# Reshaping a minibinder for a Fur family regulator

The target was a Fur family nickel uptake regulator from Actinokineospora, possibly just one domain of it. Its site centred on a helix bearing polar, aromatic and charged side chains, flanked by loops and strands.

Target sequence: MDTAHSLEDRRAHLRATLHERGMRMTPQRQLVLDALLVLEHATPEQVCAHVQRATPTVNITTIYRTLELLEGLALVRHTHLGHGAPTYSVHEHQHVHLVCHRCGHVVESPKAVMDQLCGTLRATHGFELDASHLALSGTCQTCSQETP

Starting binder, 65 residues in three helices: SREERLIRYMFRAYDELMEYDEAGAADAEDDEEFRYRFRVMDAFLEMPRYRRAFDEYLYERRRRQ

The two are predicted to dock like this:
């Protein structure tokens, strides 16, 4: 495993992406992106709670605005399991989301797990699966081990 | 009803805040109208019923994209 990349490497990449789009890395944008890098998947309320531990003056409105702006810049994406508050993550084309329909926990899995499925769909149906807009619903290990 | 009008007002206030950001207004936080709309949104999002309506608004907007 050579995942010794620090959060600083990921921050630098995100900053460069913002600059390419003519945008600055403001304190609010940095706080939200940092929260998502740590949490991996979070609702706006979860991001807000995380940020407020270190910076109590940041309001929930700031979180919602910042998430929507970053999503419009393709730095962040949302995942829905039906109605309700979406979960957000840093936009990396290398992952798919596994969503537990019992507890709402989101697992970020390497996109490569979908490679055989994508290839099969392409070969048999000519279908190009867009896994970057896909969430897979199921039951996490914890919920599967609990009796209903 | 009054609550329905308040909810629509909340949606409009948010959309106006986002227009400031999309226009790239670096000095938006110095604008009195911007700060007022920001406080209005904070007041709404403190209330669970309005926050739920707001989350639904965002879901519906994204579904149309």

All structures and binding outcomes here came from prediction, not measurement. Each mutant carried swaps in the binder and was compared with the working design, the best one so far.

## Mutant 1

The first swap was Phe38 to Lys, in helix 2, where the ring had rested against target Asn59, Thr61, Thr62 and Arg65. Predicted binding was improved, and this became the working design. Lysine lay against Thr61 and hydrogen-bonded to Thr62, suggesting that this polar patch suited something slimmer than a ring.

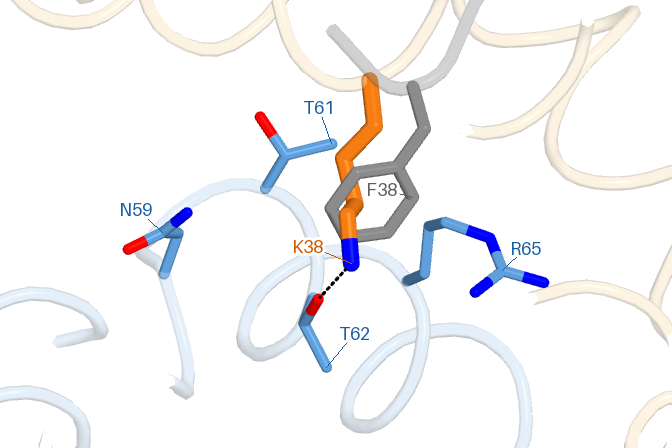
Phe38 to Lys beside Asn59, Thr61, Thr62 and Arg65, with the old side chain gray, the new one orange and target residues blue. These views use one predicted model apiece and draw its polar contacts as dashes; a bond that most other predictions lack is treated as absent in the text.

## Mutant 2

Glu29 to Lys altered a loop residue hydrogen-bonded to target Gln28, while Leu45 to Phe enlarged one touching target Ile60 and Tyr64. Computed binding went down sharply. No reliable complex emerged, so charge reversal and crowding both remained possible causes.

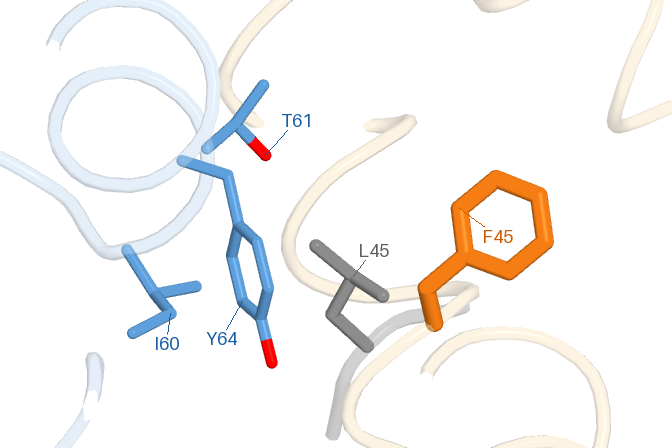
Leu45 to Phe, overlaid on the earlier pose, near target Ile60, Thr61 and Tyr64.

## Mutant 3

Asp55 to Ser came with Glu56 to Pro in helix 3. Asp55 had hydrogen-bonded to target Tyr64 and touched Pro86; Glu56 had no lasting partner. The pair was predicted to be severely damaging. Its placement was uncertain, perhaps because proline disrupted the helix.

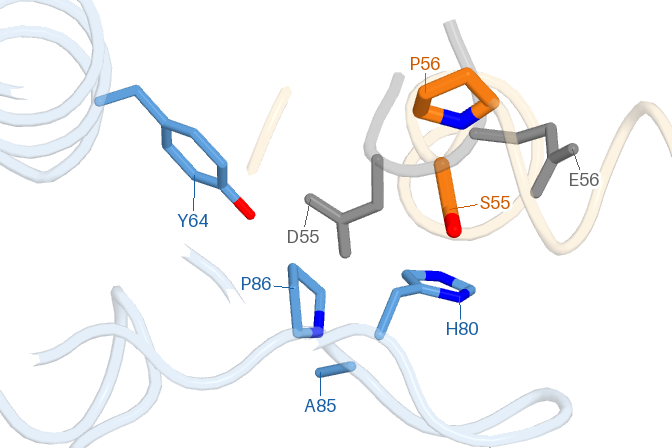
Asp55 to Ser and Glu56 to Pro, overlaid on the earlier pose, near target Tyr64, His80 and Pro86.

## Mutant 4

Leu45 to Thr shortened the side chain meeting target Ile60 and Tyr64, and Glu56 to Asn changed an unengaged position. The mutant underperformed in silico. Thr45 reached only target Thr61, and binder Lys38 and Asp42 lost hydrogen bonds. Leucine may have fitted better than either larger or smaller replacements.

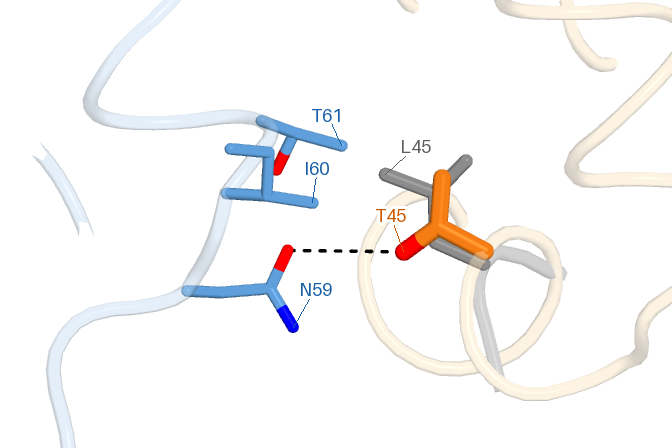
Leu45 to Thr, with the old binder overlaid on the new pose, near target Asn59, Ile60 and Thr61.

## Mutant 5

Ala26 to Gly changed a loop residue grazing target Arg24, and Phe54 to Asn removed a ring lying against target Tyr64. Predicted affinity decreased steeply. The binder could not be placed reliably; lost aromatic packing or a looser loop might have been responsible.

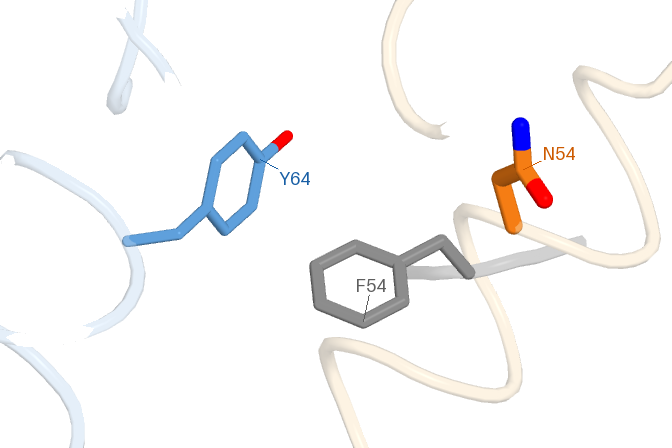
Phe54 to Asn, overlaid on the earlier pose, beside target Tyr64.

## Mutant 6

Tyr59 to Glu replaced a helix 3 ring that touched target His80. Predicted binding was reduced. Glutamate hydrogen-bonded to target His78, which apparently did not repay the lost packing here.

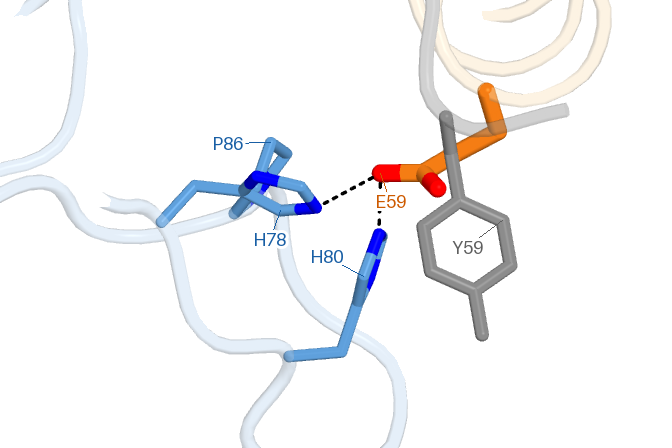
Tyr59 to Glu near target His78, His80 and Pro86.

## Mutant 7

Tyr59 to Glu returned with Tyr14 to Phe. In helix 1, Tyr14 had touched target Arg65 and Glu68 and hydrogen-bonded to Glu68 and the Tyr64 backbone. This combination outperformed the working design in silico and replaced it.

Phe14 nestled against all three residues, while Glu59 now contacted both target His78 and His80. Since Glu59 alone had fared worse, the gain pointed to Phe14. The hydroxyl's bonds may not have covered the cost of shedding water.

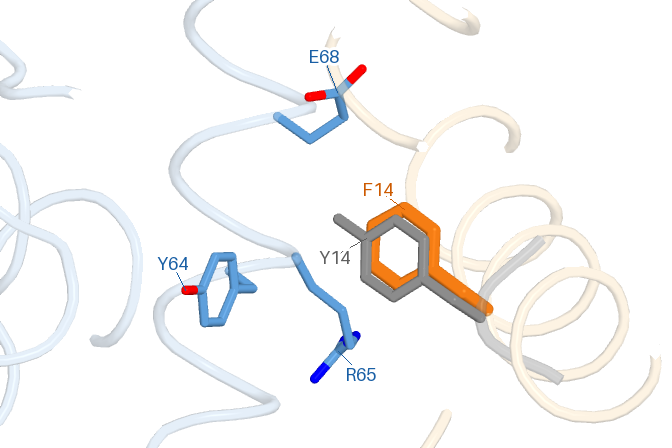
Tyr14 to Phe against target Tyr64, Arg65 and Glu68.

## Mutant 8

Ala25 to Leu, at an unengaged loop position, accompanied Asp55 to His, at a hydrogen-bond partner of target Tyr64. Computed binding went down. His55 kept that bond and added packing on target Tyr64, Ala85 and Pro86. However, binder Lys38 lost a bond to target Asn59 and sat near Arg65, where like charges probably repelled.

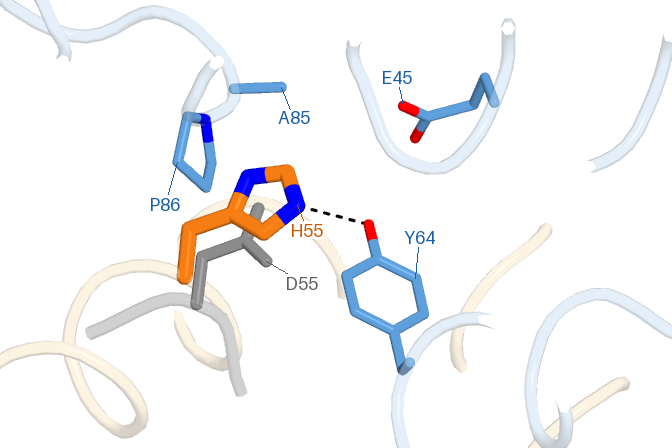
Asp55 to His near target Tyr64, Ala85 and Pro86.

## Mutant 9

Met18 to Leu altered packing on target Arg65, Glu68 and Leu69, while Arg61 to Lys altered a salt bridge to Glu68. These swaps were predicted to be highly damaging. No dependable arrangement was found, leaving it unclear why such conservative changes cost so much.

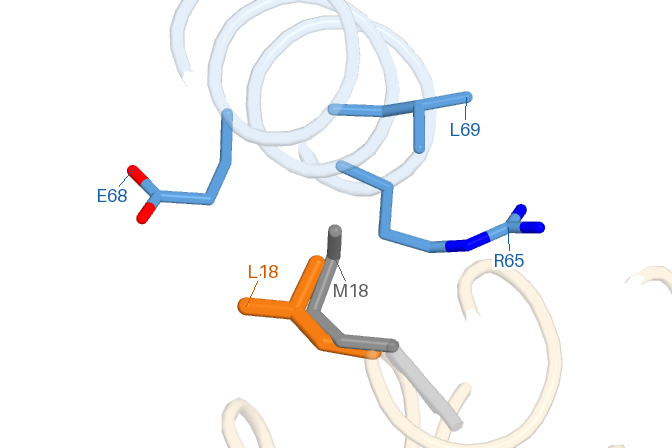
Met18 to Leu near target Arg65, Glu68 and Leu69.

## Mutant 10

Asp30 to Arg reversed an unengaged loop charge, and Asp42 to Asn neutralized a residue hydrogen-bonded to target Asn59 and Thr61. Predicted affinity fell greatly. The model settled on no trustworthy complex, and either swap could have contributed.

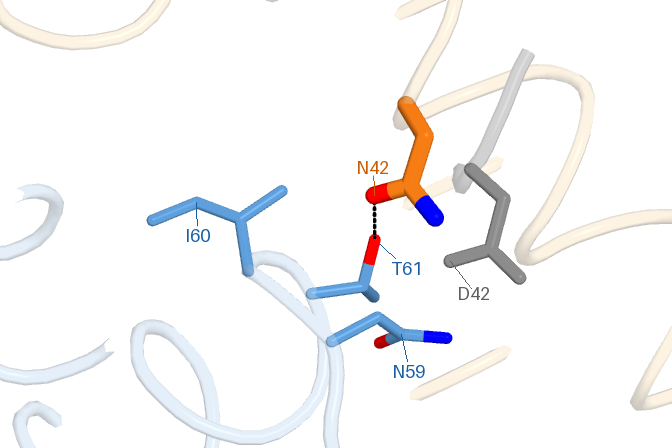
Asp42 to Asn near target Asn59, Ile60 and Thr61.

## Mutant 11

Asp42 to Asn was next made alone, at that same contact with target Asn59 and Thr61. It underperformed badly in silico. Asparagine still hydrogen-bonded to Thr61 but only touched Asn59, and binder Lys38 lay near target Arg65. Charge probably mattered, since a carboxylate complements the partial positive charge at the start of a helix, where Thr61 sat.

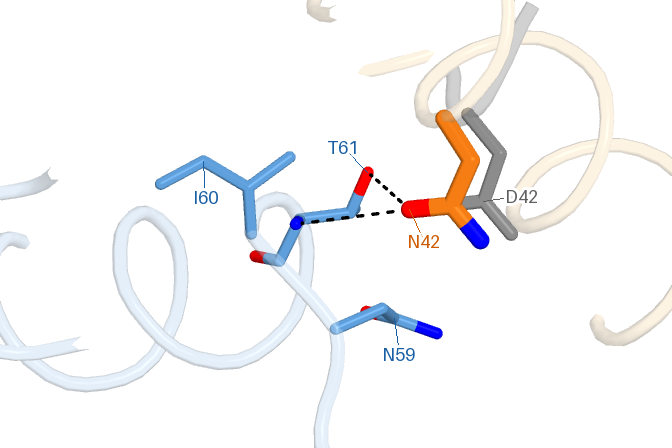
The lone Asp42 to Asn swap beside target Asn59, Ile60 and Thr61.

## Mutant 12

Lys38 to Ile was paired with Asp55 to His. The old residues had hydrogen-bonded to target Asn59 and Tyr64, respectively. Predicted affinity increased, and both swaps were carried forward.

Ile38 leaned on target Thr61 and Arg65, while His55 bonded to Tyr64 and packed against it, Ala85 and Pro86. Removing the positive charge near Arg65 may have let the histidine's packing pay off, though neither swap was tested alone.

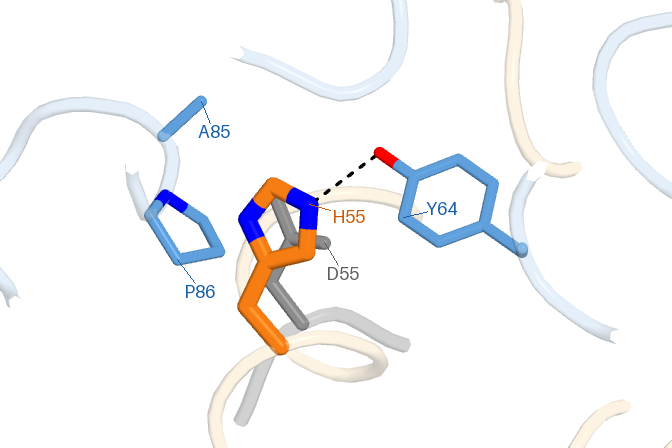
Asp55 to His beside target Tyr64, Ala85 and Pro86.

## Mutant 13

Arg2 to Glu changed a helix 1 residue without a target partner, and Phe34 to Met removed a ring touching target Arg65. The pair was predicted to be advantageous and entered the working design.

Neither new residue held a contact. Instead, binder Asp27 formed a salt bridge with target Arg24, and binder Glu29 engaged target Thr62 and Arg65. Losing the ring possibly gave this acidic loop room to approach.

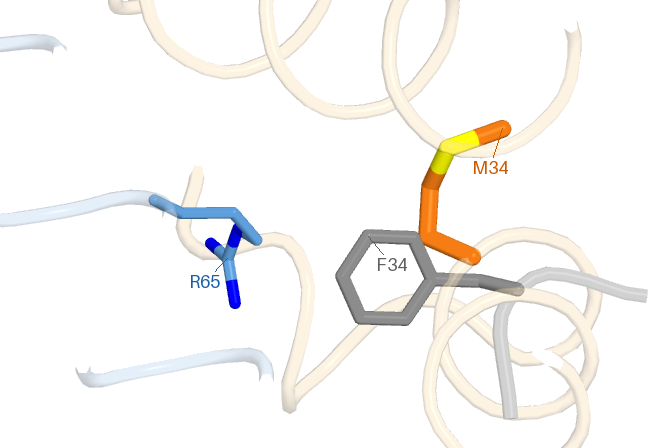
Phe34 to Met near target Arg65.

## Mutant 14

Asp42 to Ala removed side-chain bonds to target Asn59 and Thr61, while Glu59 to Lys changed the partner of target His78. Computed binding declined. Ala42 retained only its backbone bond to Thr61, and Lys59 touched target His80. This again suggested a need for charge at position 42, although the contacts did not explain why asparagine had cost more.

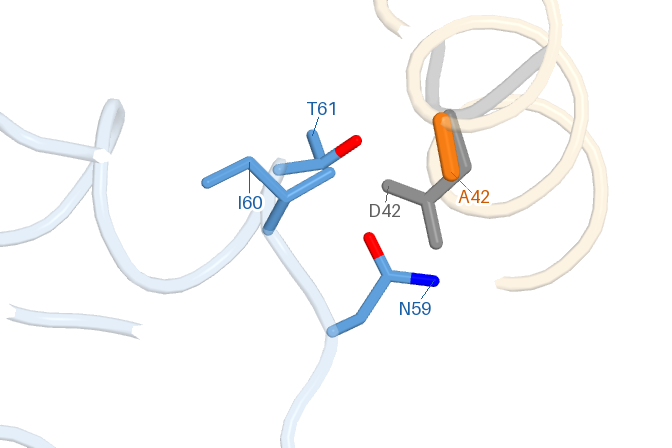
Asp42 to Ala near target Asn59, Ile60 and Thr61.

## Mutant 15

Arg62 to Thr shortened a helix 3 residue that had salt bridges to target Glu68 and Glu71 and hydrogen bonds to His78 and Tyr88. Predicted binding was essentially unchanged, and the working design kept arginine. Thr62 of the binder merely touched His78, but binder Arg61 picked up Glu68, perhaps compensating.

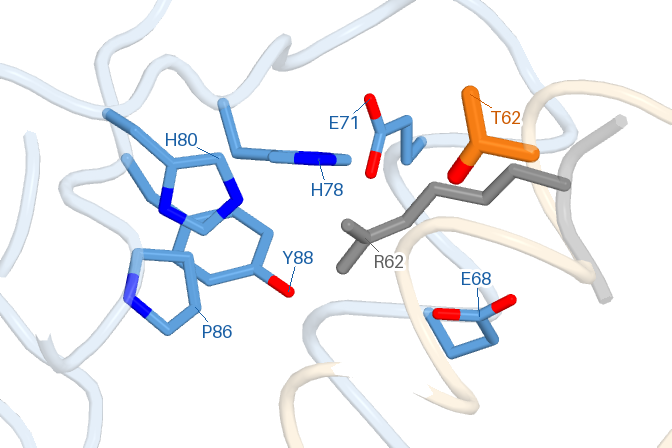
Arg62 to Thr near target Glu68, Glu71, His78 and Tyr88.

## Mutant 16

Glu29 to Asn neutralized the partner of target Thr62 and Arg65, and Leu58 to His replaced packing on target Tyr64 and Glu68. Predicted binding was greatly reduced. Asn29 only brushed target Gln28, and the bridge to target Arg24 vanished. His58 touched Tyr64 and hydrogen-bonded to Glu68, apparently too little to offset the loop's losses.

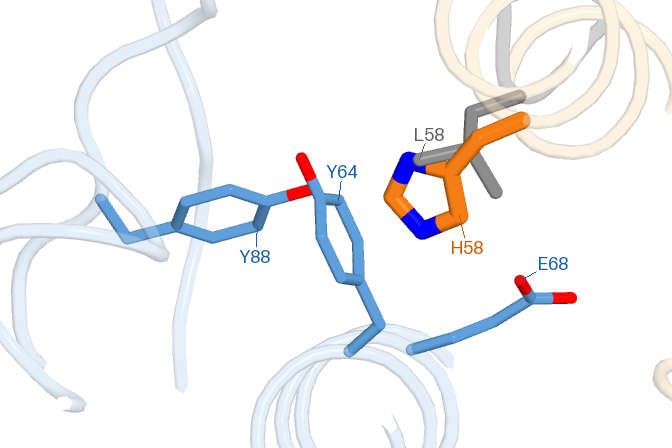
Leu58 to His near target Tyr64, Glu68 and Tyr88.

## Mutant 17

Gly24 to Lys and Ala26 to Met enlarged loop residues that had skimmed target Arg24. The mutant underperformed in silico. Lys24 reached target Met23 and the Arg21 backbone, while Met26 found no partner. A positive charge may have been unwelcome near these arginines, or the loop may have needed glycine's flexibility.

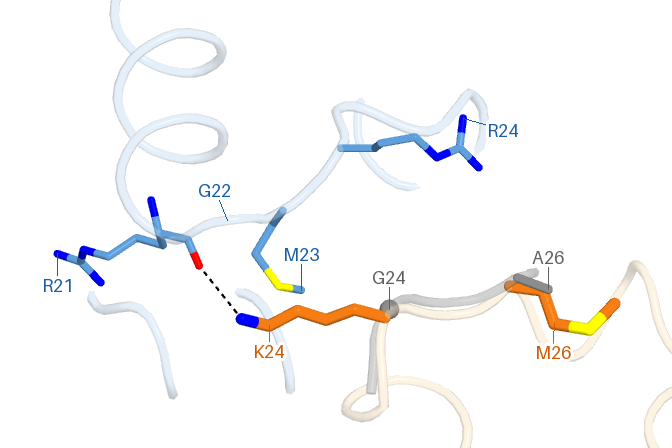
Gly24 to Lys and Ala26 to Met near target Arg21, Met23 and Arg24.

## Mutant 18

Ile38 to Gly removed a side chain touching target Asn59, and Leu58 to His again altered packing on target Tyr64 and Glu68. Computed binding dropped steeply. Gly38 lost contact, His58 bonded to Glu68, and the loop's salt bridges disappeared. Glycine may have weakened helix 2, but His58, shared with mutant 16, was also suspect.

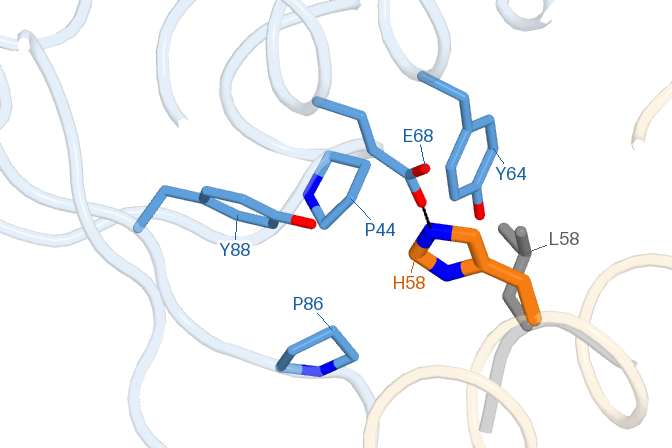
Leu58 to His, with the old binder overlaid on the new pose, near target Tyr64, Glu68 and Tyr88.

## What the target wants

Mutant 13 was the best overall, with a confidently modelled interface and far better predicted binding than the start. It carried Glu2, Phe14, Met34, Ile38, His55 and Glu59.

Final sequence: SEEERLIRYMFRAFDELMEYDEAGAADAEDDEEMRYRIRVMDAFLEMPRYRRAFHEYLEERRRRQ

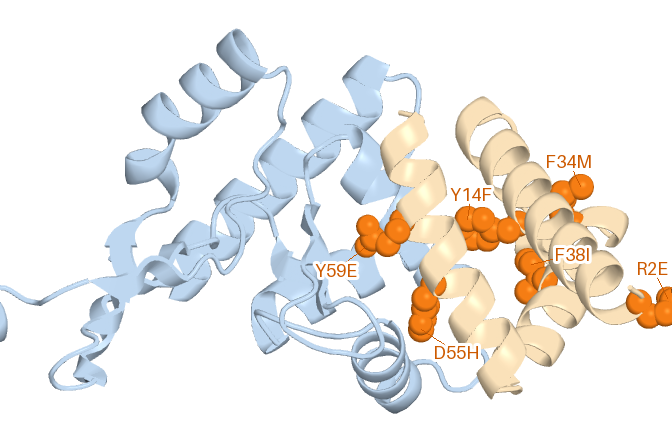
The final complex, with the target pale blue, the binder pale orange and changed side chains as orange spheres.

The predictions favored nonpolar cover for target Tyr64, Arg65 and Glu68, supplied by binder Phe14, Met18, Leu45, Phe54 and Leu58, with His55 adding a hydrogen bond to Tyr64. They also favored acidic binder residues: Asp42 at target Thr61, Asp21 and Glu29 at target Arg65, and Asp27 at target Arg24. Binder position 38 did best with a medium-sized, uncharged side chain, whereas Arg62 was replaceable.

The clearest thing to avoid was neutralizing Asp42. Evidence from paired swaps also argued against proline or glycine in the binder's helices, polar replacements for the nonpolar residues around target Tyr64, and added positive charge in the binder's acidic loop.